The target is an Rrf2 family transcriptional regulator from an Armatimonadota bacterium.

Target sequence: MALYSWKVDYALRTLLDLAQQPPGQSAQARDIATRQEIPEAYLTQLLVRLRQVGLVRSVRGAAGGYLLARPPSQIRLGDVVRAFHDEDLLGPGPELPPAESGSAAWVVRDVRSRLENAVRSILEGTTLADLEEERRRLDEAQSMAIGI

Starting binder: SDVAEAIEDLILILRAALRENPIDRPLVEFMIEVVQEYIEENEDNDNEEFKEALEAMKEEFEEIAESDDEDYVEIFKATIKAYIKILEKILEEQ

In silico complex, binder last:
Amino acid sequence: MALYSWKVDYALRTLLDLAQQPPGQSAQARDIATRQEIPEAYLTQLLVRLRQVGLVRSVRGAAGGYLLARPPSQIRLGDVVRAFHDEDLLGPGPELPPAESGSAAWVVRDVRSRLENAVRSILEGTTLADLEEERRRLDEAQSMAIGI
Amino acid sequence: SDVAEAIEDLILILRAALRENPIDRPLVEFMIEVVQEYIEENEDNDNEEFKEALEAMKEEFEEIAESDDEDYVEIFKATIKAYIKILEKILEEQ
């Protein structure tokens, strides 16, 4: 079960592209698709889903397009993952072992629980604003390296 | 309405597929997945005409995907255009 799918990857790139637009300026799906090198049909499907879950808004008319529905600081990585995955974070796991189960069964289940908690911590603790800041820092580092 | 919004969204996706260059078999398979998601999301929808259109469109795309026909791109485009018209008619009735 893929927690981080091609849909999540493309959706995050789309949201980061929107976060880079001037405040209040919408971007058309075709333009985002060109900049991000994503097939327009795939991106349009993703934008429709992101609008349905309240992460983007659409604007109609000749200047139509898409905007973030919330500030980047209020968009969590978990919000994007949940837009495309209705299952538990690591997929369905085995049921809890019965009380009579051996200690090995409970230890193995505990490892899975710790993994689930770590994944949840990342998904709820990482925002689109965090990702945008990191992208900007990497761009600056690369520009300095090229200049040398 | 919920039905009208679903129809409008699907038409947007279908039109984007027509603009793709190139149109290829992976795109046909992608559109089958999209239509299947709409079928599932609208299972309880009261608009039987919309649900019938979704099922018919999926079946036609599946036939295109399984075909060895060299002209599958033109057949796919024609099929998309036909279903856009059907969906627009259903939308007008909302």

Nothing here has been assayed: every structure and every effect on binding is a model's prediction.

Introduce Tyr38 to Trp, in the binder's second helix, and what you get is a predicted improvement in binding. The starting design cannot be placed reliably on the target, whereas in the mutant Trp38 rests against the target's Val48. The larger ring plausibly offers more surface to this hydrophobic side chain. This mutant becomes the reference, the best design so far, on which further swaps are made.

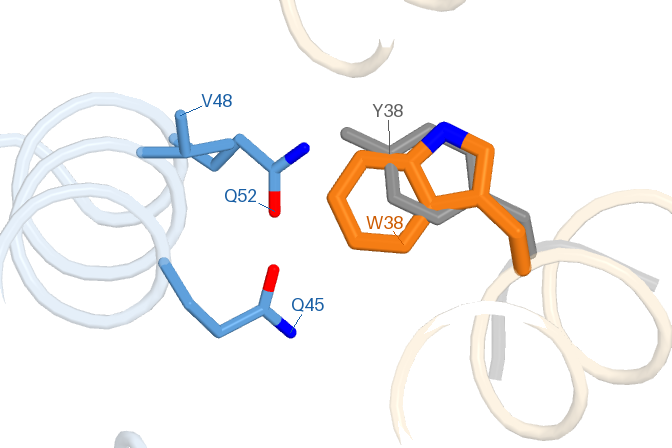
Tyr38 to Trp, with the old side chain in gray, the new one in orange, and target residues Gln45, Val48 and Gln52 in blue. These views use one predicted model apiece and draw its polar contacts as dashes; some don't hold up in repeat predictions, and the text doesn't count them.

Checked in silico, Glu20 to Asp, in a binder loop, looks like an upgrade. Both acids touch the target's Pro39 and hydrogen-bond to the backbone of its Glu40 and Ala41, but Asp also packs against Glu40. The shorter side chain may hold the loop more snugly against this stretch of backbone. Asp20 joins the reference.

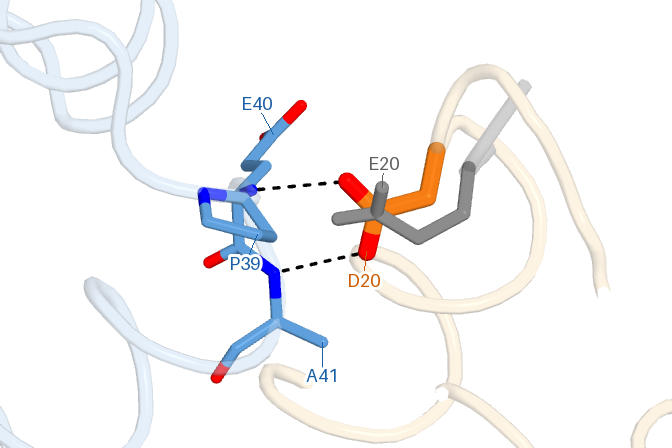
Glu20 to Asp beside target Pro39, Glu40 and Ala41.

The likely effect of Glu41 to Gln, in the binder's second helix, is that binding gets neither stronger nor weaker. Glu only grazes the target's Arg49, and Gln only grazes its Gln52, so the charge seems to matter little. Glu41 stays.

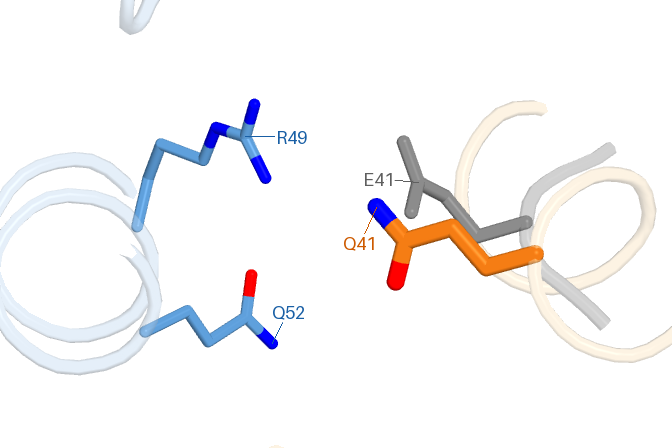
Glu41 to Gln with target Arg49 and Gln52.

With Met31 to Leu, in the same helix, the binder is expected to bind less tightly. Met brushes the target's Ala41, while Leu makes no lasting contact. The branched side chain may lack the reach, though so light a contact hardly explains the decline. The reference keeps Met31.

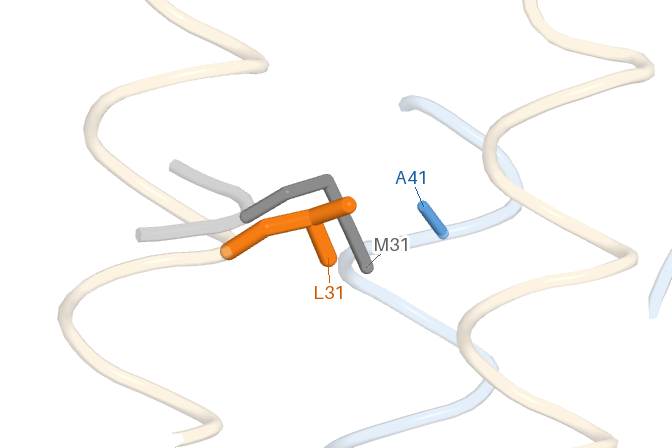
Met31 to Leu with target Ala41.

Relative to the reference, combining Glu5 to Gln in the first helix with Leu27 to Ala and Phe30 to Trp in the second seems, in the model, to disfavor complex formation. Gln5 still lies against the target's Arg51 but cannot form the salt bridge that Glu made. Ala27 gives up a faint touch on target Ala41. Trp30 keeps Phe's packing against target Ala41, Tyr42 and Gln45 and adds a hydrogen bond to Gln45, but loses target Trp6. The blame cannot be assigned to any one swap, and none is kept.

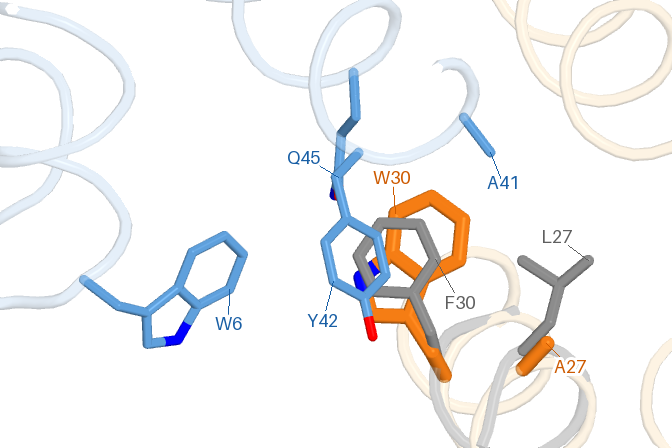
Phe30 to Trp and Leu27 to Ala with target Trp6, Ala41, Tyr42 and Gln45.

In the Asp9 to Tyr mutant, altered in the first helix, the predicted interaction is greatly weakened. Asp packs against the target's Val48 and forms a salt bridge with its Arg51. Tyr touches both, hydrogen-bonds to Arg51 and reaches target Ala62, but the salt bridge is gone, and binder Ile13 loses touch with Val48. Extra contact apparently cannot replace a small, charged partner for the arginine. Asp9 stays.

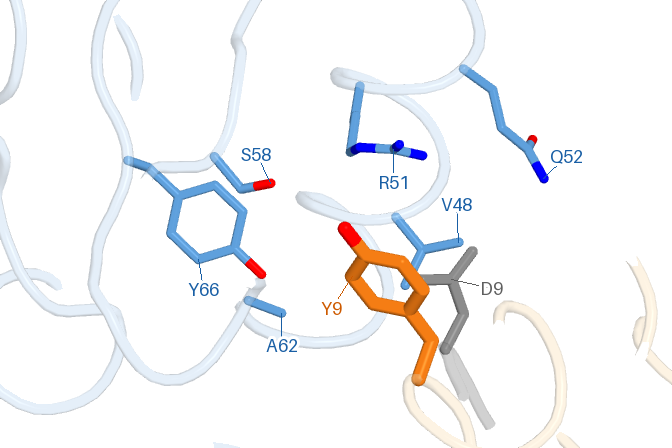
Asp9 to Tyr amid target Val48, Arg51, Gln52, Ser58, Ala62 and Tyr66.

Introduce Asp9 to Lys and you get a steep decline in predicted binding. The model no longer settles on an arrangement for the complex. Lys would put a positive charge where Asp paired with the target's Arg51, so both replacements suggest a need for the acid. The swap is dropped.

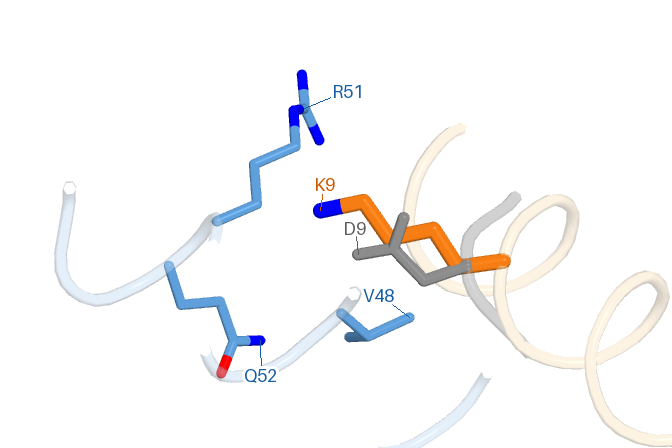
Asp9 to Lys with target Val48, Arg51 and Gln52.

Checked in silico, Ala16 to Thr, also in the first helix, looks like a major downgrade. Ala sits against the target's Glu40 and Ala41, and with Thr the binder's placement becomes uncertain. There is probably no room for a branched side chain here, and Thr also suits a helix less well. Ala16 is retained.

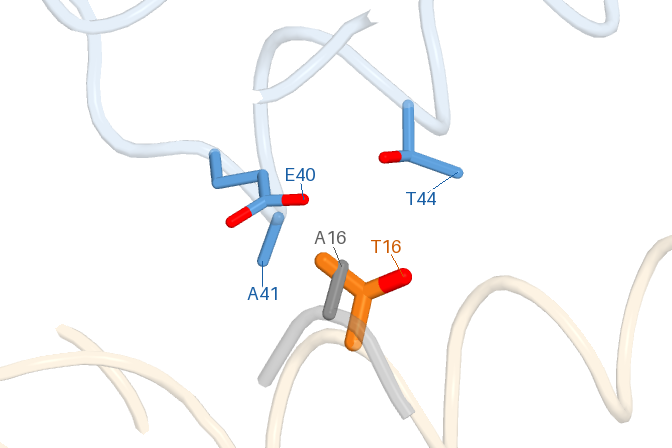
Ala16 to Thr with target Glu40, Ala41 and Thr44.

The likely effect of the neighboring swap, Ala17 to Ser, is that binding stays about the same. Either residue just skims the target's Ala41, which may be why a small hydroxyl is tolerated. The reference is unchanged.

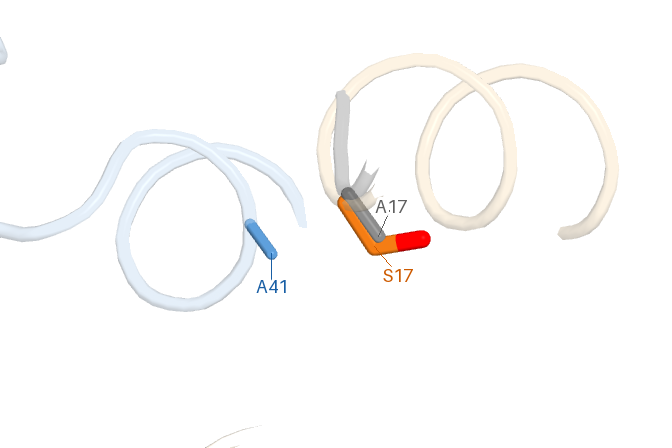
Ala17 to Ser with target Ala41.

With Ile13 to Gln and Arg19 to Lys in the first helix, plus Glu37 to Thr in the second, the binder is expected to bind far less tightly. In the reference, Ile13 packs against the target's Thr44, Gln45 and Val48. Arg19 forms a salt bridge with target Glu40, despite the like charge of target Arg30 nearby. Glu37 pairs with target Lys7 and hydrogen-bonds to target Gln45. The mutant has no dependable docking. Making Ile13 polar and removing the charge of Glu37 could each be costly, but their effects cannot be separated from each other or from that of Lys19. All three are discarded.

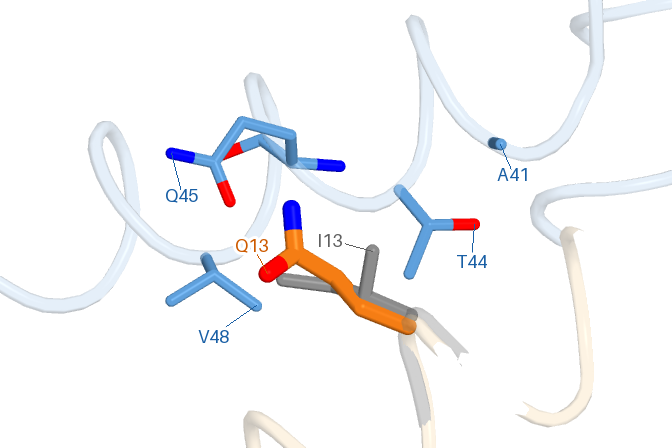
Ile13 to Gln, with the mutant laid onto the earlier design's pose, beside target Ala41, Thr44, Gln45 and Val48.

Relative to the reference, Val34 to Ile, in the second helix, seems to leave predicted complex formation unaffected. Both side chains lie against the target's Gln45. Binder Ile13 and Trp38 lose their contacts with target Val48, so those contacts appear dispensable in this mutant. Val34 stays.

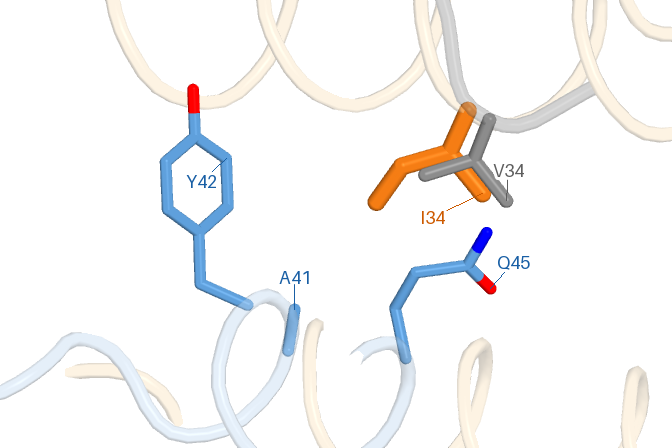
Val34 to Ile with target Ala41, Tyr42 and Gln45.

In the Asp20 to Asn mutant, the modelled interaction is preserved. Asn keeps the hydrogen bonds to the backbone of target Glu40 and Ala41, while its packing shifts from Pro39 and Glu40 to Ala41. Elsewhere, binder Val34 loses contact with target Gln45. Length and hydrogen bonding appear to count for more than charge at this loop position. Asp20 remains.

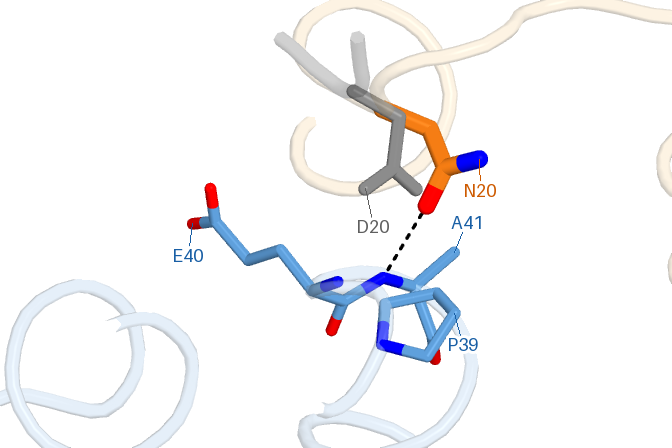
Asp20 to Asn with target Pro39, Glu40 and Ala41.

Introduce Asp20 to Glu together with Glu43 to Asp, in a loop, and Thr79 to Ala, in the fourth helix, and you get a decline in predicted binding. Glu20 keeps the backbone hydrogen bonds but no longer packs against target Glu40. Binder positions 43 and 79 stay clear of the target before and after. The result agrees with the earlier preference for a short residue at 20, although the other swaps may contribute. None is carried forward.

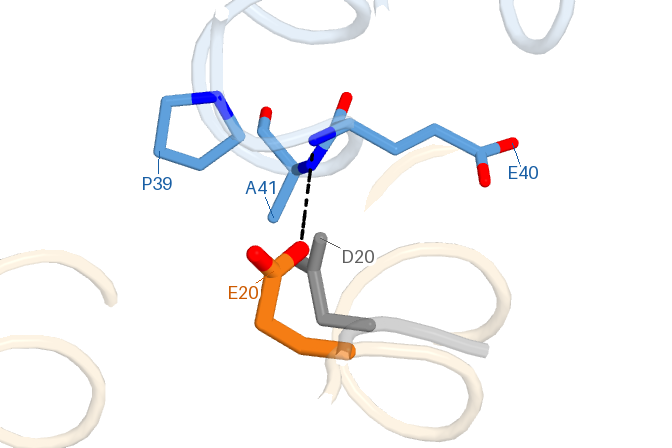
Asp20 to Glu with target Pro39, Glu40 and Ala41.

Checked in silico, Glu59 to Gly in the third helix, with Ala78 to Lys and Glu92 to Ala in the fourth, looks like an upgrade. None of these positions makes steady contact with the target in either form, so contacts do not explain the gain. The binder becomes less negative overall, which might matter, but no swap can be credited alone. All three enter the reference.

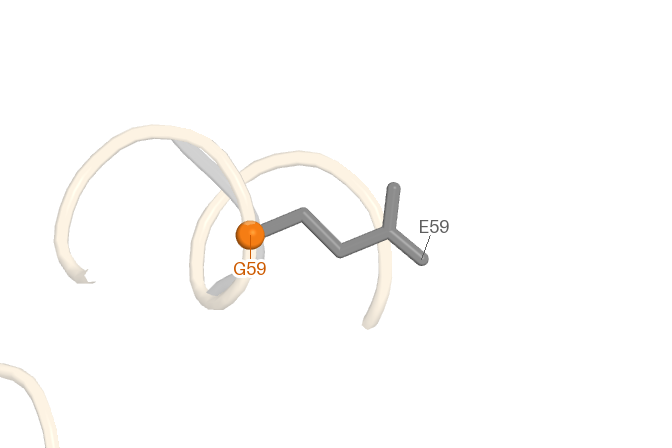
Glu59 to Gly, with no target residue close enough to be drawn.

The likely effect of Glu41 to Gln on this updated reference is, again, no real change in binding. Glu brushes the target's Arg49 and Gln52, and Gln brushes only Gln52, as befits a peripheral position. Glu41 is kept.

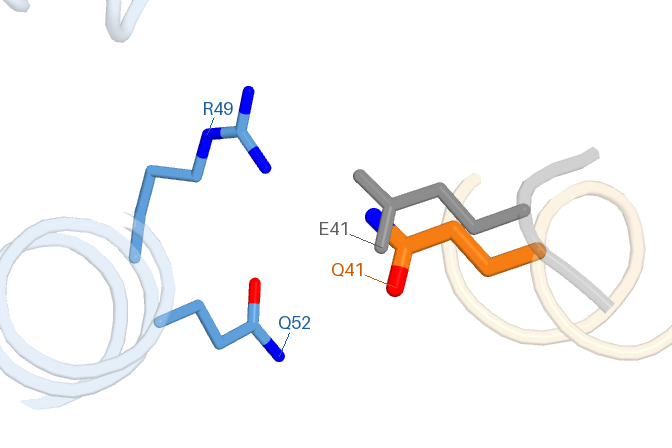
Glu41 to Gln alongside target Arg49 and Gln52.

With Asn45 to Ala, in a binder loop, the binder is expected to bind about as tightly. Neither residue engages the target, and binder Val34 loses its contact with target Gln45 at no apparent cost. The swap is not adopted.

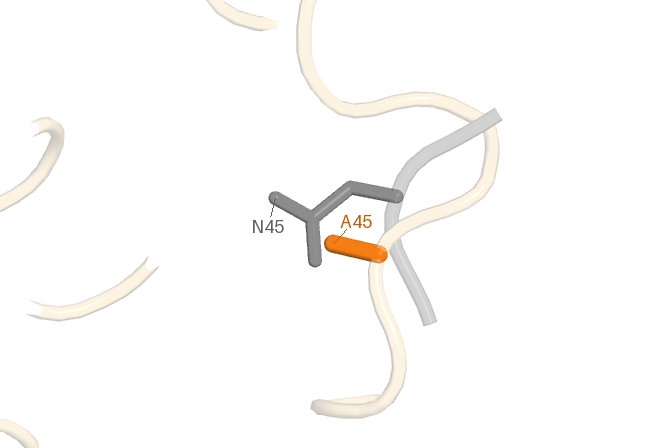
Asn45 to Ala, with no target residue near enough to show.

Relative to the reference, Phe30 to Met, in the second helix, is predicted to favor complex formation. Phe packs against the target's Trp6, Ala41, Tyr42 and Gln45. Met keeps Ala41 and Tyr42, gives up the others and gains Pro39, while binder Trp38 loses its packing against target Val48. A flexible hydrophobic chain may fit this patch better than a rigid ring, which is also consistent with the poorer showing of the mutant containing Trp30. Met30 is kept.

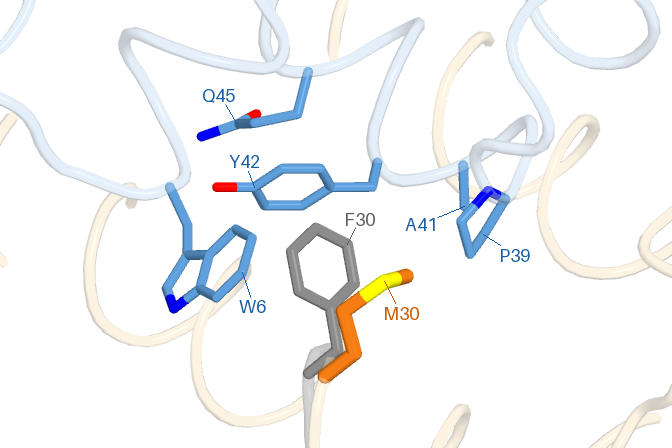
Phe30 to Met with target Trp6, Pro39, Ala41, Tyr42 and Gln45.

This mutant is the best design overall, with a confidently modelled interface and far better predicted binding than the start. It carries Glu20 to Asp, Phe30 to Met, Tyr38 to Trp, Glu59 to Gly, Ala78 to Lys and Glu92 to Ala.

Final binder: SDVAEAIEDLILILRAALRDNPIDRPLVEMMIEVVQEWIEENEDNDNEEFKEALEAMKGEFEEIAESDDEDYVEIFKKTIKAYIKILEKILAEQ

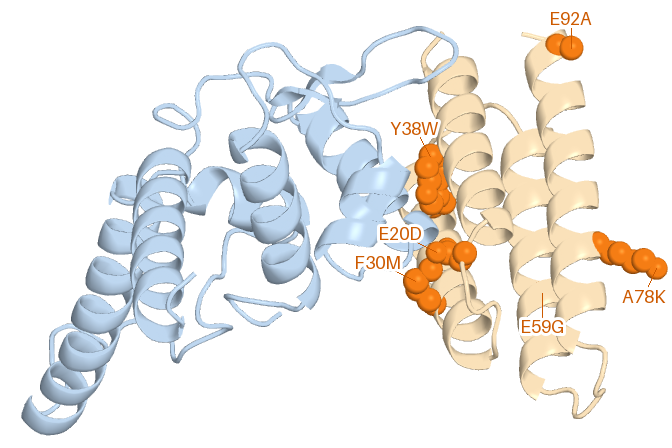
The whole final complex, with the target in pale blue, the binder in pale orange and the side chains that differ from the start as orange spheres.

The predictions favor a binder whose first two helices and connecting loop cover the target from Pro39 to Arg51. They favor acids at binder positions 5 and 9 facing target Arg51, with the clearest evidence for Asp9. Position 16 needs to stay small against target Glu40 and Ala41, and position 20 suits a short hydrogen-bond acceptor, Asp or Asn, for their backbone. Flexible, hydrophobic Met at 30 suits target Pro39, Ala41 and Tyr42, and Met is also preferred to Leu at 31. Trp is favored over Tyr at 38, where it ends up hydrogen-bonding to target Gln45.

The best design also sets hydrophobic Ile13 against target Thr44 and Gln45, Arg19 against target Glu40, and Glu37 against target Lys7 and Gln45, although these were only tested as a group. Binder positions 17, 34, 41 and 45 tolerate the modest swaps tried. The predictions argue against an aromatic or positive residue at 9, a branched one at 16, the longer acid at 20, and changing 13, 19 and 37 together.